# Shaping a minibinder for a cyanobacterial hydrogenase maturation protease

Let's begin with a glutamate. It sits on a helix, right beside a proline, and puts a negative charge at the edge of an otherwise greasy patch. That patch is our site, and our target is a hydrogenase maturation protease from Cyanophyceae.

Here is the target: MKQTLIIGYGNTLRSDDGAGQTVAKAFFDQENIMAIATHQLTPELVEDLIQVERVYFVDAAPIDTVTIQLIQLRDDEHNFGHFIDPQSLLNLAKKIYHYAPDAYFVLIPAQNFELGESYSEITQNAIQTAIQLLQEQVTPCMKSQL

And here is our starting binder, 71 residues long: MSERTLKEILVVFFRLFKKALEIESPDDEEVREEDEAFLRFLYEFFKEYYRERYGEEGKEAVEEAMEEVFG

Backbone model:
């Protein structure tokens, strides 16, 4: 079982809303990490969730600071929004496979959601911050222990 | 590893959706109509999404799962 999955999602045609995908793509080259970039979450992703011990769901949000937040699972009868969200996927994984990884939101500051393919300056900076924070989360500190 | 197929995953997903509809909108026709319209949107979206990803077999998995859960 691999330790970590990073799922970045959002609409890359809506400017800052694509930030999660860009964060995930920064991890495509790392051998010890599974990374997925997608426009939206879909049910078959449970097959990826059950392969890892920990998942980070990276998404744009109208907030001021990059935030990493533990996802607390709720009753799986609770809600359907207008589309599938991380809680729905985690509940589906538990229902089908009796397993869900430890899961976190990684929220990327975003200001501009209009049609477009470029990021605001705040979102560009937040993307770099999120990549660095995630690197610290997933990188073993073996050499620093001496 | 699970040997579950896309169809089996979608069957469980649609059953959870159906159960949520029964809990949230048993007596409110307007809310129920909105939820049913959203289900119809998801059905059309998933057919095209999984067809693009897995070919006609992906689309068929969606159609079969929908039929199994909602008849």
């Amino acid at each position: 079982m691999k330790q970590t999955l990073i799922i970045g999602y959002g609409n890359t045609l809506r400017s800052d809303d694509g930030a999660g995908q860009t964060v995930a793509k920064a991890f495509f080259d790392q051998e010890n990490i599974m990374a997925i970039a997608t426009h939206q979450l879909t049910p078959e992703l449970v097959e990826d969730l059950i392969q890892v011990e920990r998942v980070y769901f990276v998404d744009a949000a109208p907030i001021d600071t990059v935030t990493i937040q533990l996802i607390q699972l709720r009753d799986d009868e609770h809600n359907f929004g207008h589309f599938i969200d991380p809680q729905s996927l985690l509940n589906l994984a538990k229902k089908i496979y009796h397993y869900a990884p430890d899961a976190y939101f990684v929220l990327i500051p975003a200001q501009n959601f209009e049609l477009g393919e470029s990021y605001s300056e705040i979102t560009q900076n937040a993307i770099q911050t999120a990549i660095q924070l995630l690197q610290e989360q997933v990188t073993p500190c073996m050499k620093s222990q001496l | 590893m699970s040997e579950r197929t896309l169809k089996e995953i979608l069957v469980v997903f649609f059953r959870l959706f159906k159960k949520a509809l029964e809990i949230e909108s048993p007596d409110d026709e307007e809310v129920r109509e909105e939820d049913e319209a959203f289900l119809r949107f998801l059905y059309e979206f998933f057919k095209e999404y999984y067809r693009e990803r897995y070919g006609e077999e992906g689309k068929e998995a969606v159609e079969e799962a929908m039929e199994e859960v909602f008849g």

Every structure and outcome we discuss comes from a prediction model, so real binding may differ.

Our glutamate is target E44, and the proline is P43. The binder's first helix lays I9, V12 and F13 across the patch, which includes target P43, L92 and I96. Its second helix brings Y50 and R53 up to E44. We compare each mutant with the template, meaning the best design so far, and carry swaps forward only when the mutant ranks higher.

## 1. S2M

Binder S2 lies in the opening loop, with no lasting contact to the target. With methionine there, the design ranks far lower. The model can no longer place the binder reliably, and the contacts don't tell us why.

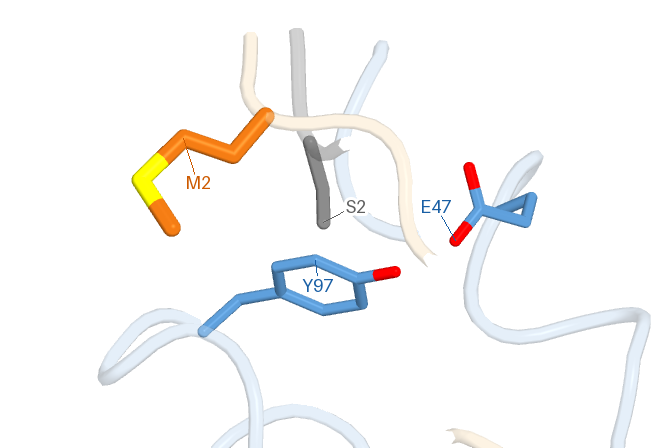
S2M laid onto the template's pose, with the old side chain gray, the new one orange, and target E47 and Y97 blue. Only one of the repeated predictions is pictured each time, with dashes for its possible hydrogen bonds; the description keeps to bonds found in a majority of the models.

## 2. Y49A

On the binder's second helix, Y49 rests against target T42. Cut it back to alanine, and the mutant is far less likely to bind, by the model. No dependable arrangement emerges, perhaps because a methyl group cannot cover the surface the ring did.

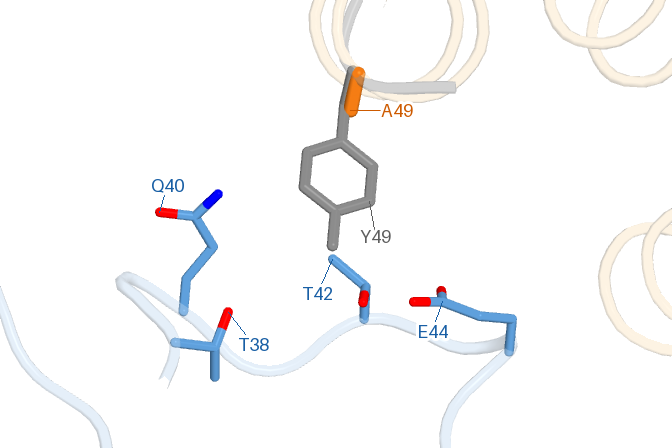
Y49A overlaid on the template's pose, near target T38, Q40, T42 and E44.

## 3. Y50W

Next door, binder Y50 leans on target E44 and hydrogen-bonds to it. Tryptophan in its place ranks lower, and the binder's position becomes uncertain. An indole can donate a hydrogen bond too, but probably not from where the tyrosine hydroxyl sits.

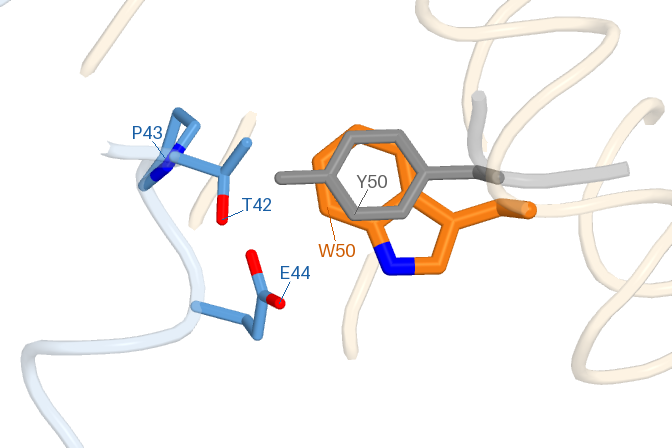
Y50W with target T42, P43 and E44.

## 4. Y50M

Now we swap that same partner of target E44 for methionine. This mutant ranks far lower, with no trustworthy complex. Methionine has neither a ring nor a side-chain donor, which may be why it costs more than tryptophan.

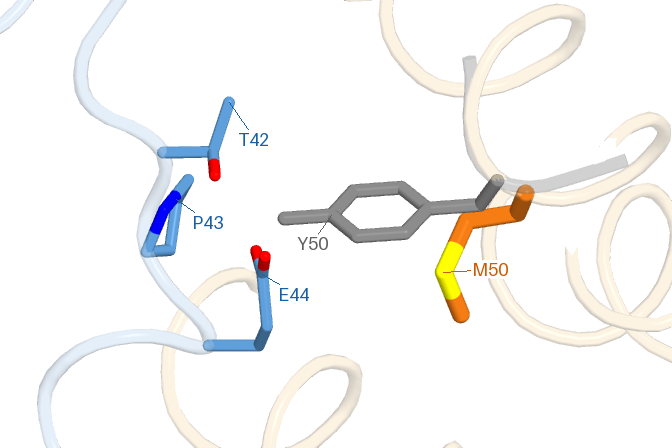
Y50M placed on the template's pose, beside target T42, P43 and E44.

## 5. E24Q

Binder E24, late in the first helix, just brushes target N79 and F80. Glutamine keeps its shape and removes its charge. The model finds binding less likely and cannot settle on a placement. Such faint contacts offer little explanation.

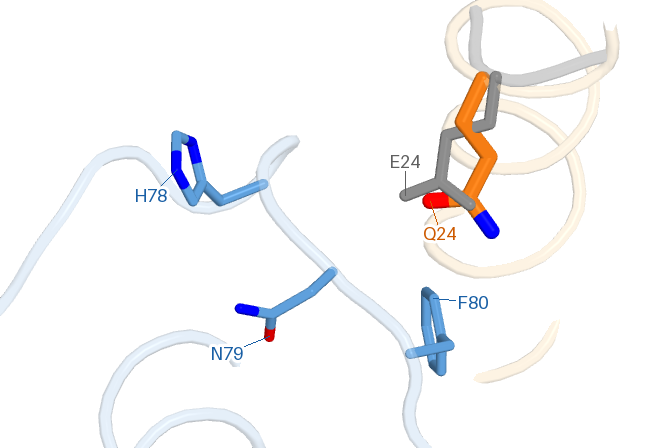
E24Q overlaid on the template's pose, with target H78, N79 and F80.

## 6. R4W

Early in that helix, binder R4 has no regular partner on the target. A tryptophan here ranks far lower, leaving the docking unresolved. Again the contacts are silent, though trading a charge for a large, possibly exposed ring might unsettle the binder itself.

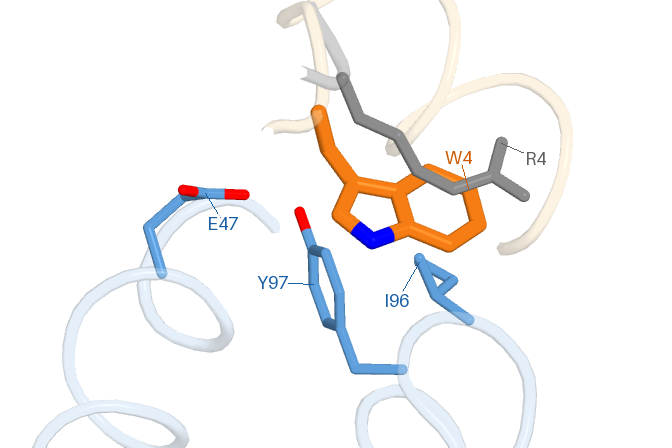
R4W set onto the template's pose, with target E47, I96 and Y97.

## 7. I9G/F17W

Both swaps are in the binder's first helix, where I9 nestles among target P43, E44, V46, E47 and I96, and F17 meets target F80. By the model, the pair makes binding far less likely, and there is no reliable structure to inspect. Glycine would leave a hollow and loosen the helix, while tryptophan might crowd F80, but we cannot separate their effects.

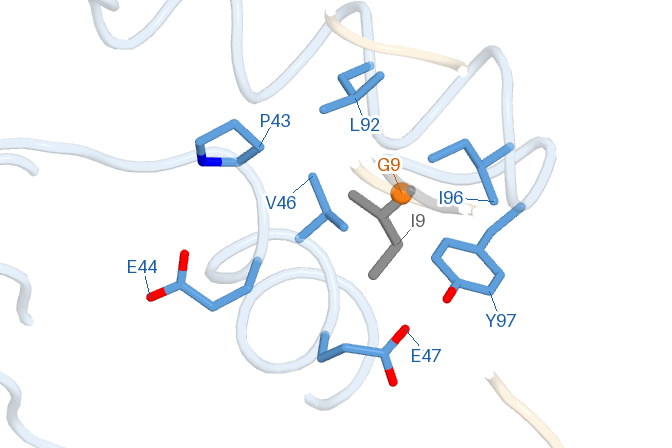
I9G laid onto the template's pose, among target residues including P43, V46, E47 and I96.

## 8. E8R

Binder E8, also in the first helix, makes no persistent target contact, and arginine reverses its charge. The mutant ranks far higher and becomes our template.

R8 only grazes target I96 and Y97, which hardly accounts for so large a change. One possibility is electrostatic: a positive charge may suit a site that carries E44 and E47 better than a negative one does.

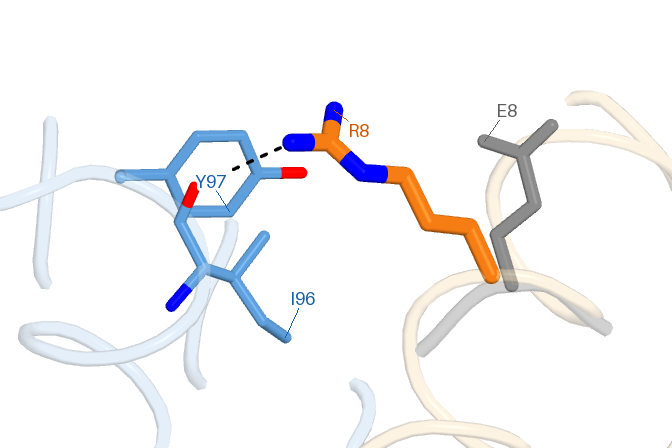
E8R with target I96 and Y97.

## 9. Y49M/Y54F

In this template, binder Y49 lies against target T42 and also hydrogen-bonds to E44, which binder Y54 lightly touches. Swapping them for methionine and phenylalanine lowers the ranking. M49 still reaches T42 but makes no hydrogen bond, and F54 has no consistent contact. Losing hydroxyls near E44 is a plausible cause, though either swap could be responsible.

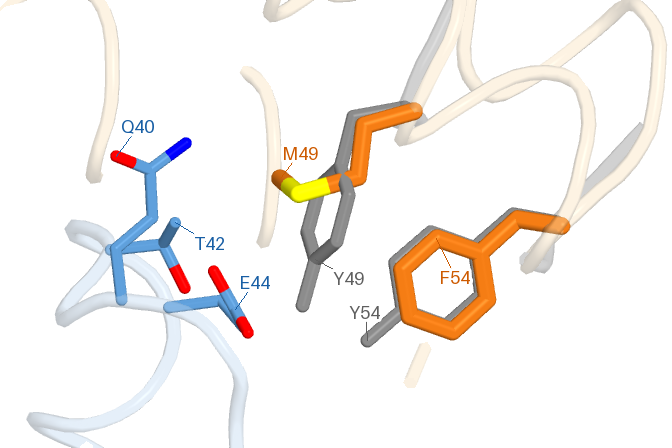
Y49M/Y54F with target Q40, T42 and E44.

## 10. R53Y

Binder R53 forms a salt bridge from the second helix to target E44. What happens with tyrosine? Predicted binding becomes far less likely. Y53 finds no stable partner, which suggests that the glutamate favors arginine's charge and reach here.

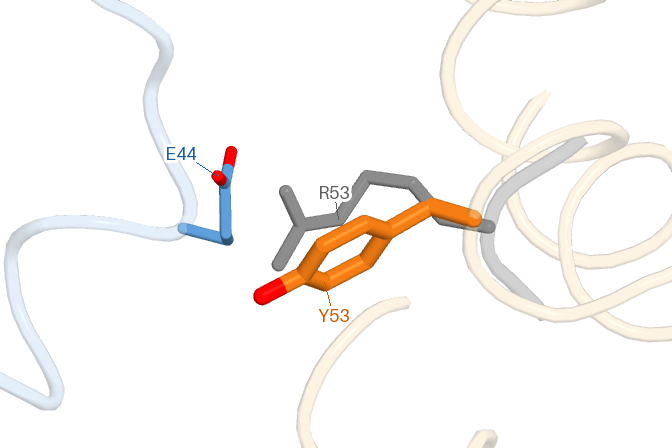
R53Y beside target E44.

## 11. Y49R

We return to binder Y49, with its ring on target T42 and its hydrogen bond to E44, and put in arginine. It ranks lower. R49 merely skims target T38, and binder Y50 loses its hydrogen bond to the backbone of E44. As with alanine, the missing ring may be what matters, and a positive charge apparently doesn't replace it.

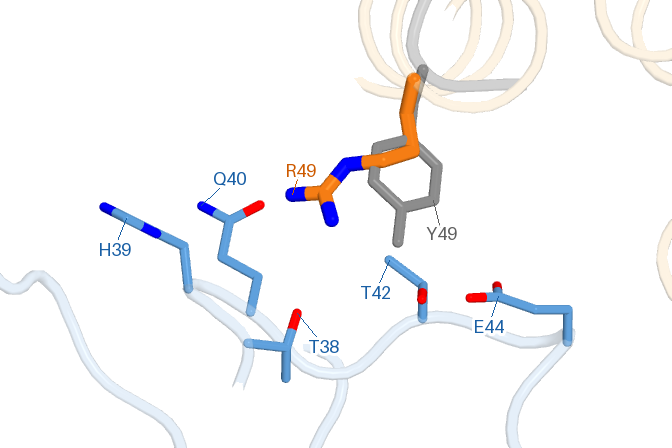
Y49R with target T38, H39, Q40, T42 and E44.

## 12. F46D/Y50V

On the second helix, binder F46 covers target P43 and I84, while Y50 hydrogen-bonds to both the side chain and backbone of E44. With aspartate and valine, the design is far less likely to bind, by the model, and has no clear placement. Either swap could hurt, since aspartate brings charge to a nonpolar surface and valine cannot make those bonds.

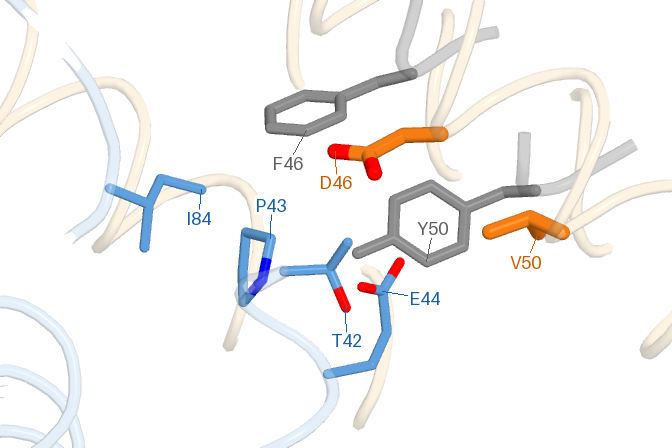
F46D/Y50V with target T42, P43, E44 and I84.

## 13. K19H

Binder K19 reaches from the first helix to form a salt bridge with target E77. Histidine leaves the ranking about the same, so the template keeps lysine. H19 holds no regular contact, so this bridge seems dispensable. Compare that with R53: salt bridges need not count equally.

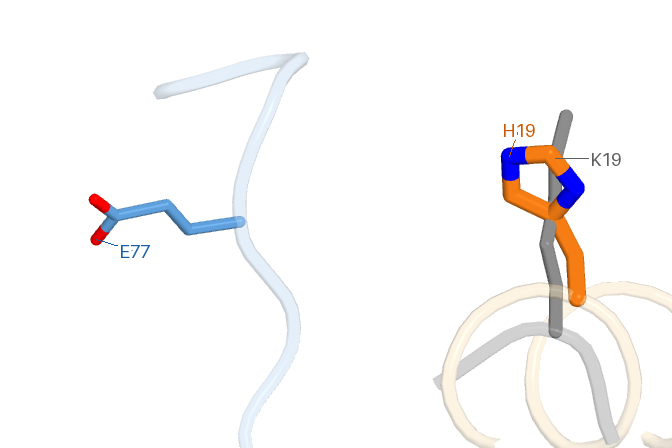
K19H beside target E77.

## 14. V12L

Binder V12 fits against target L92, K95 and I96, and leucine adds just one carbon. The mutant ranks far lower. L12 touches the very same residues, so the contacts alone don't explain it. The space may simply suit compact valine better than a longer side chain.

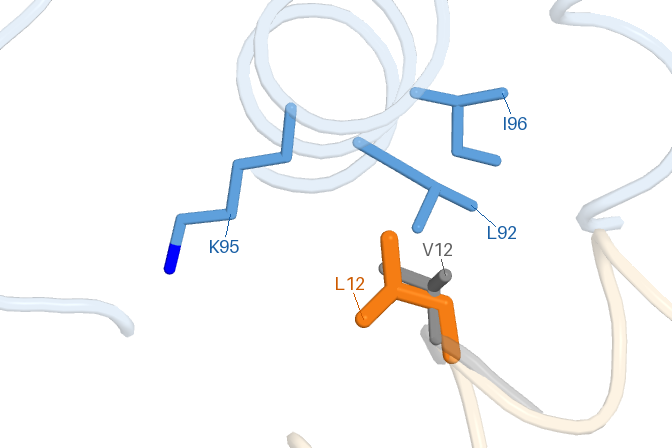
V12L with target L92, K95 and I96.

## 15. M1H/E24T

At the binder's tip, M1 lies against target E44 and E47, while binder E24 now brushes target H78. Histidine and threonine together make binding less likely in the model. Neither keeps a contact, and binder Y50 loses its bond to the E44 backbone. Weaker packing around E44 may be the reason, but position 24 was also sensitive to glutamine.

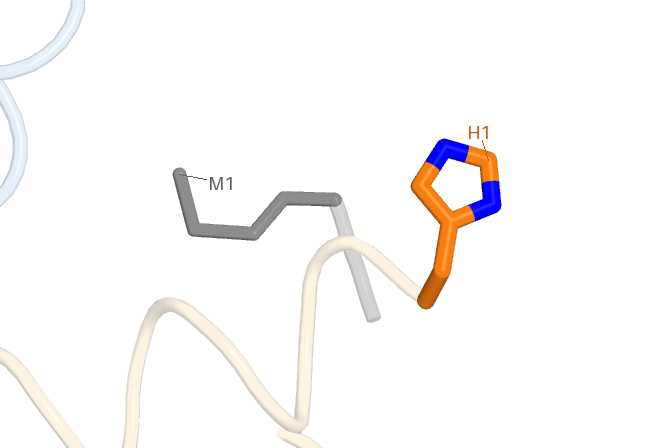
M1H, with the old binder laid onto the new pose and no target residue near enough to draw.

## 16. V12W/Y49Q

Here tryptophan replaces binder V12, against target L92, K95 and I96, and glutamine replaces binder Y49, against target T42 and E44. The ranking falls steeply, and the model offers no convincing complex. Crowding at 12 and a lost ring at 49 would both fit the earlier mutants, though we can't apportion the loss.

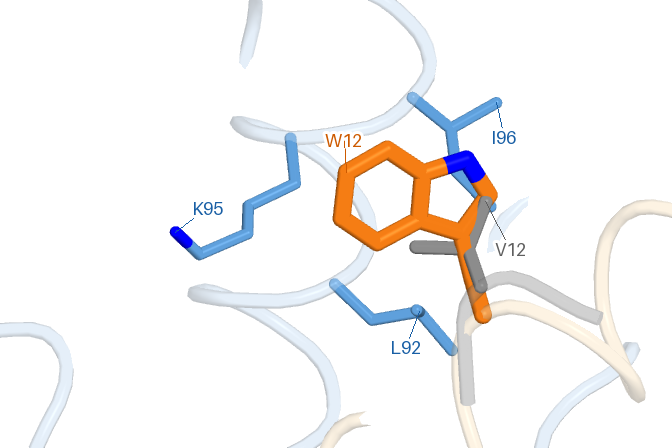
V12W with target L92, K95 and I96.

## 17. L6K

Binder L6, in the first helix, makes only glancing contact with target E44. Lysine there ranks far lower, with the binder's position in doubt. That slight contact explains little. Leucine may help hold the binder's helices together, a job poorly suited to a charged side chain.

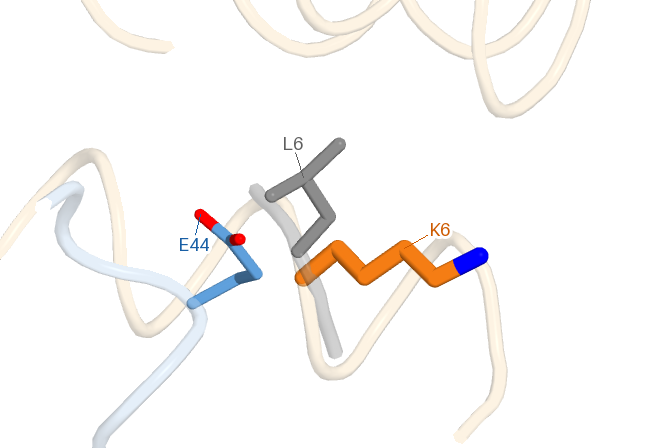
L6K overlaid on the template's pose, near target E44.

## 18. L16E/D35G

Binder L16, in the first helix, leans on target F80, and D35, in the second, has no sustained contact. With glutamate and glycine, the design is more likely to bind, by the model, and both swaps enter the template.

E16 now lies along target K95 and forms a salt bridge with it. G35 lightly touches target F80, binder L21 gains contact with F80, and binder F38 loses contact with target G81. The charge pair may help, as may the rearrangement around F80, but neither swap is tested alone.

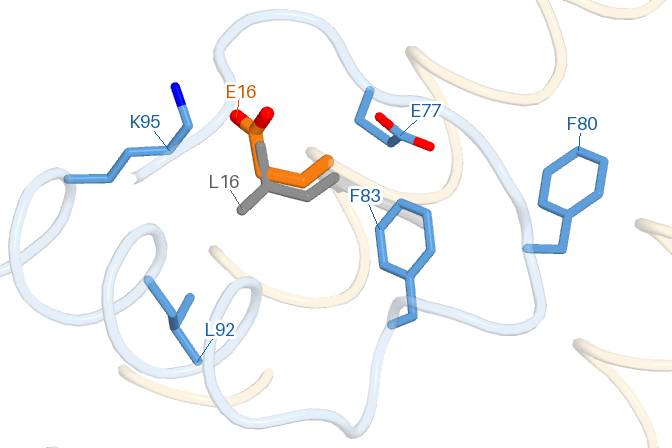
L16E with target E77, F80, F83, L92 and K95.

## 19. E16H/A20L

Binder E16 pairs with target K95, and one turn along, A20 tucks against target H78, F80 and F83. Histidine and leucine in their places rank far lower.

H16 loses the bridge and only grazes H78, while L20 keeps F80 and F83 but gives up H78. Binder V12 and F46 regain contact with target K95 and I84, respectively, without making up the difference. The cause could be the lost charge pair, the added bulk, or both.

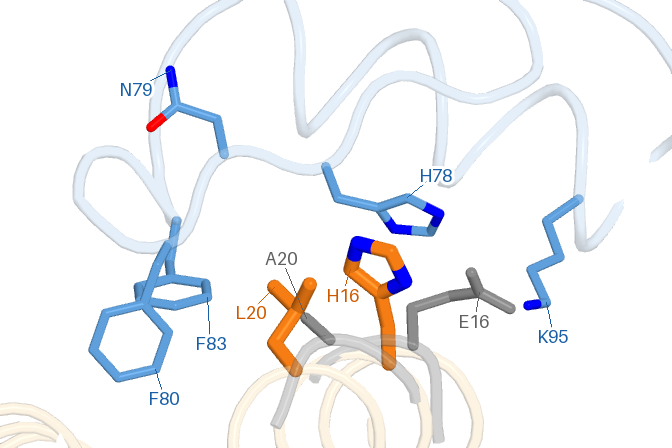
E16H/A20L with target H78, N79, F80, F83 and K95.

## What this target wants

The best design overall is mutant 18, which carries E8R/L16E/D35G. It ranks far higher than the start, and the model is confident of its interface.

Here is its sequence: MSERTLKRILVVFFREFKKALEIESPDDEEVREEGEAFLRFLYEFFKEYYRERYGEEGKEAVEEAMEEVFG

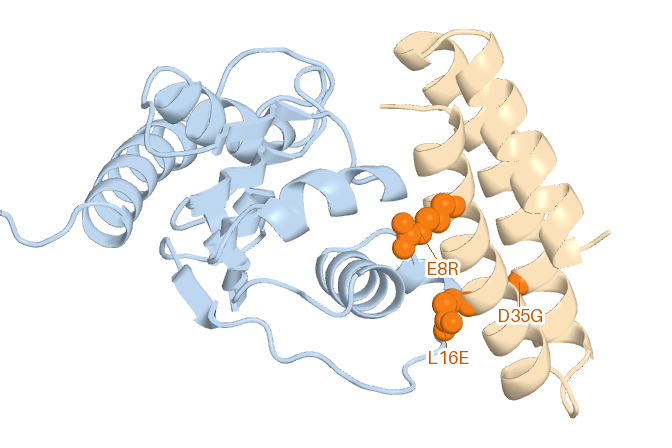
The whole final complex, with the target pale blue, the binder pale orange, and the side chains that differ from the start as orange spheres.

So what should you take away? Around target E44, the predictions favor hydrogen-bonding and positive partners on the binder's second helix: tyrosine at 50 and arginine at 53, with another tyrosine at 49 against target T42.

Across the greasy patch, they favor nonpolar side chains of a fitting size. Binder I9, L10, F13 and F46 gather around target P43, and compact V12 meets target L92 and I96. Binder F17, A20, L21 and F38 surround target F80. Of these positions only 12 is swapped alone, so the others rest on modelled contacts or combined swaps.

At the edges, the predictions favor arginine over glutamate at binder position 8, and glutamate at 16 facing target K95, together with glycine at 35. The salt bridge from position 19 appears optional.

Finally, they argue against enlarging V12, replacing the tyrosines or arginine around target E44, or putting lysine at 6. And take care with binder residues that seem idle: swaps at S2, R4 and E24 all rank lower, despite little or no target contact in the starting design.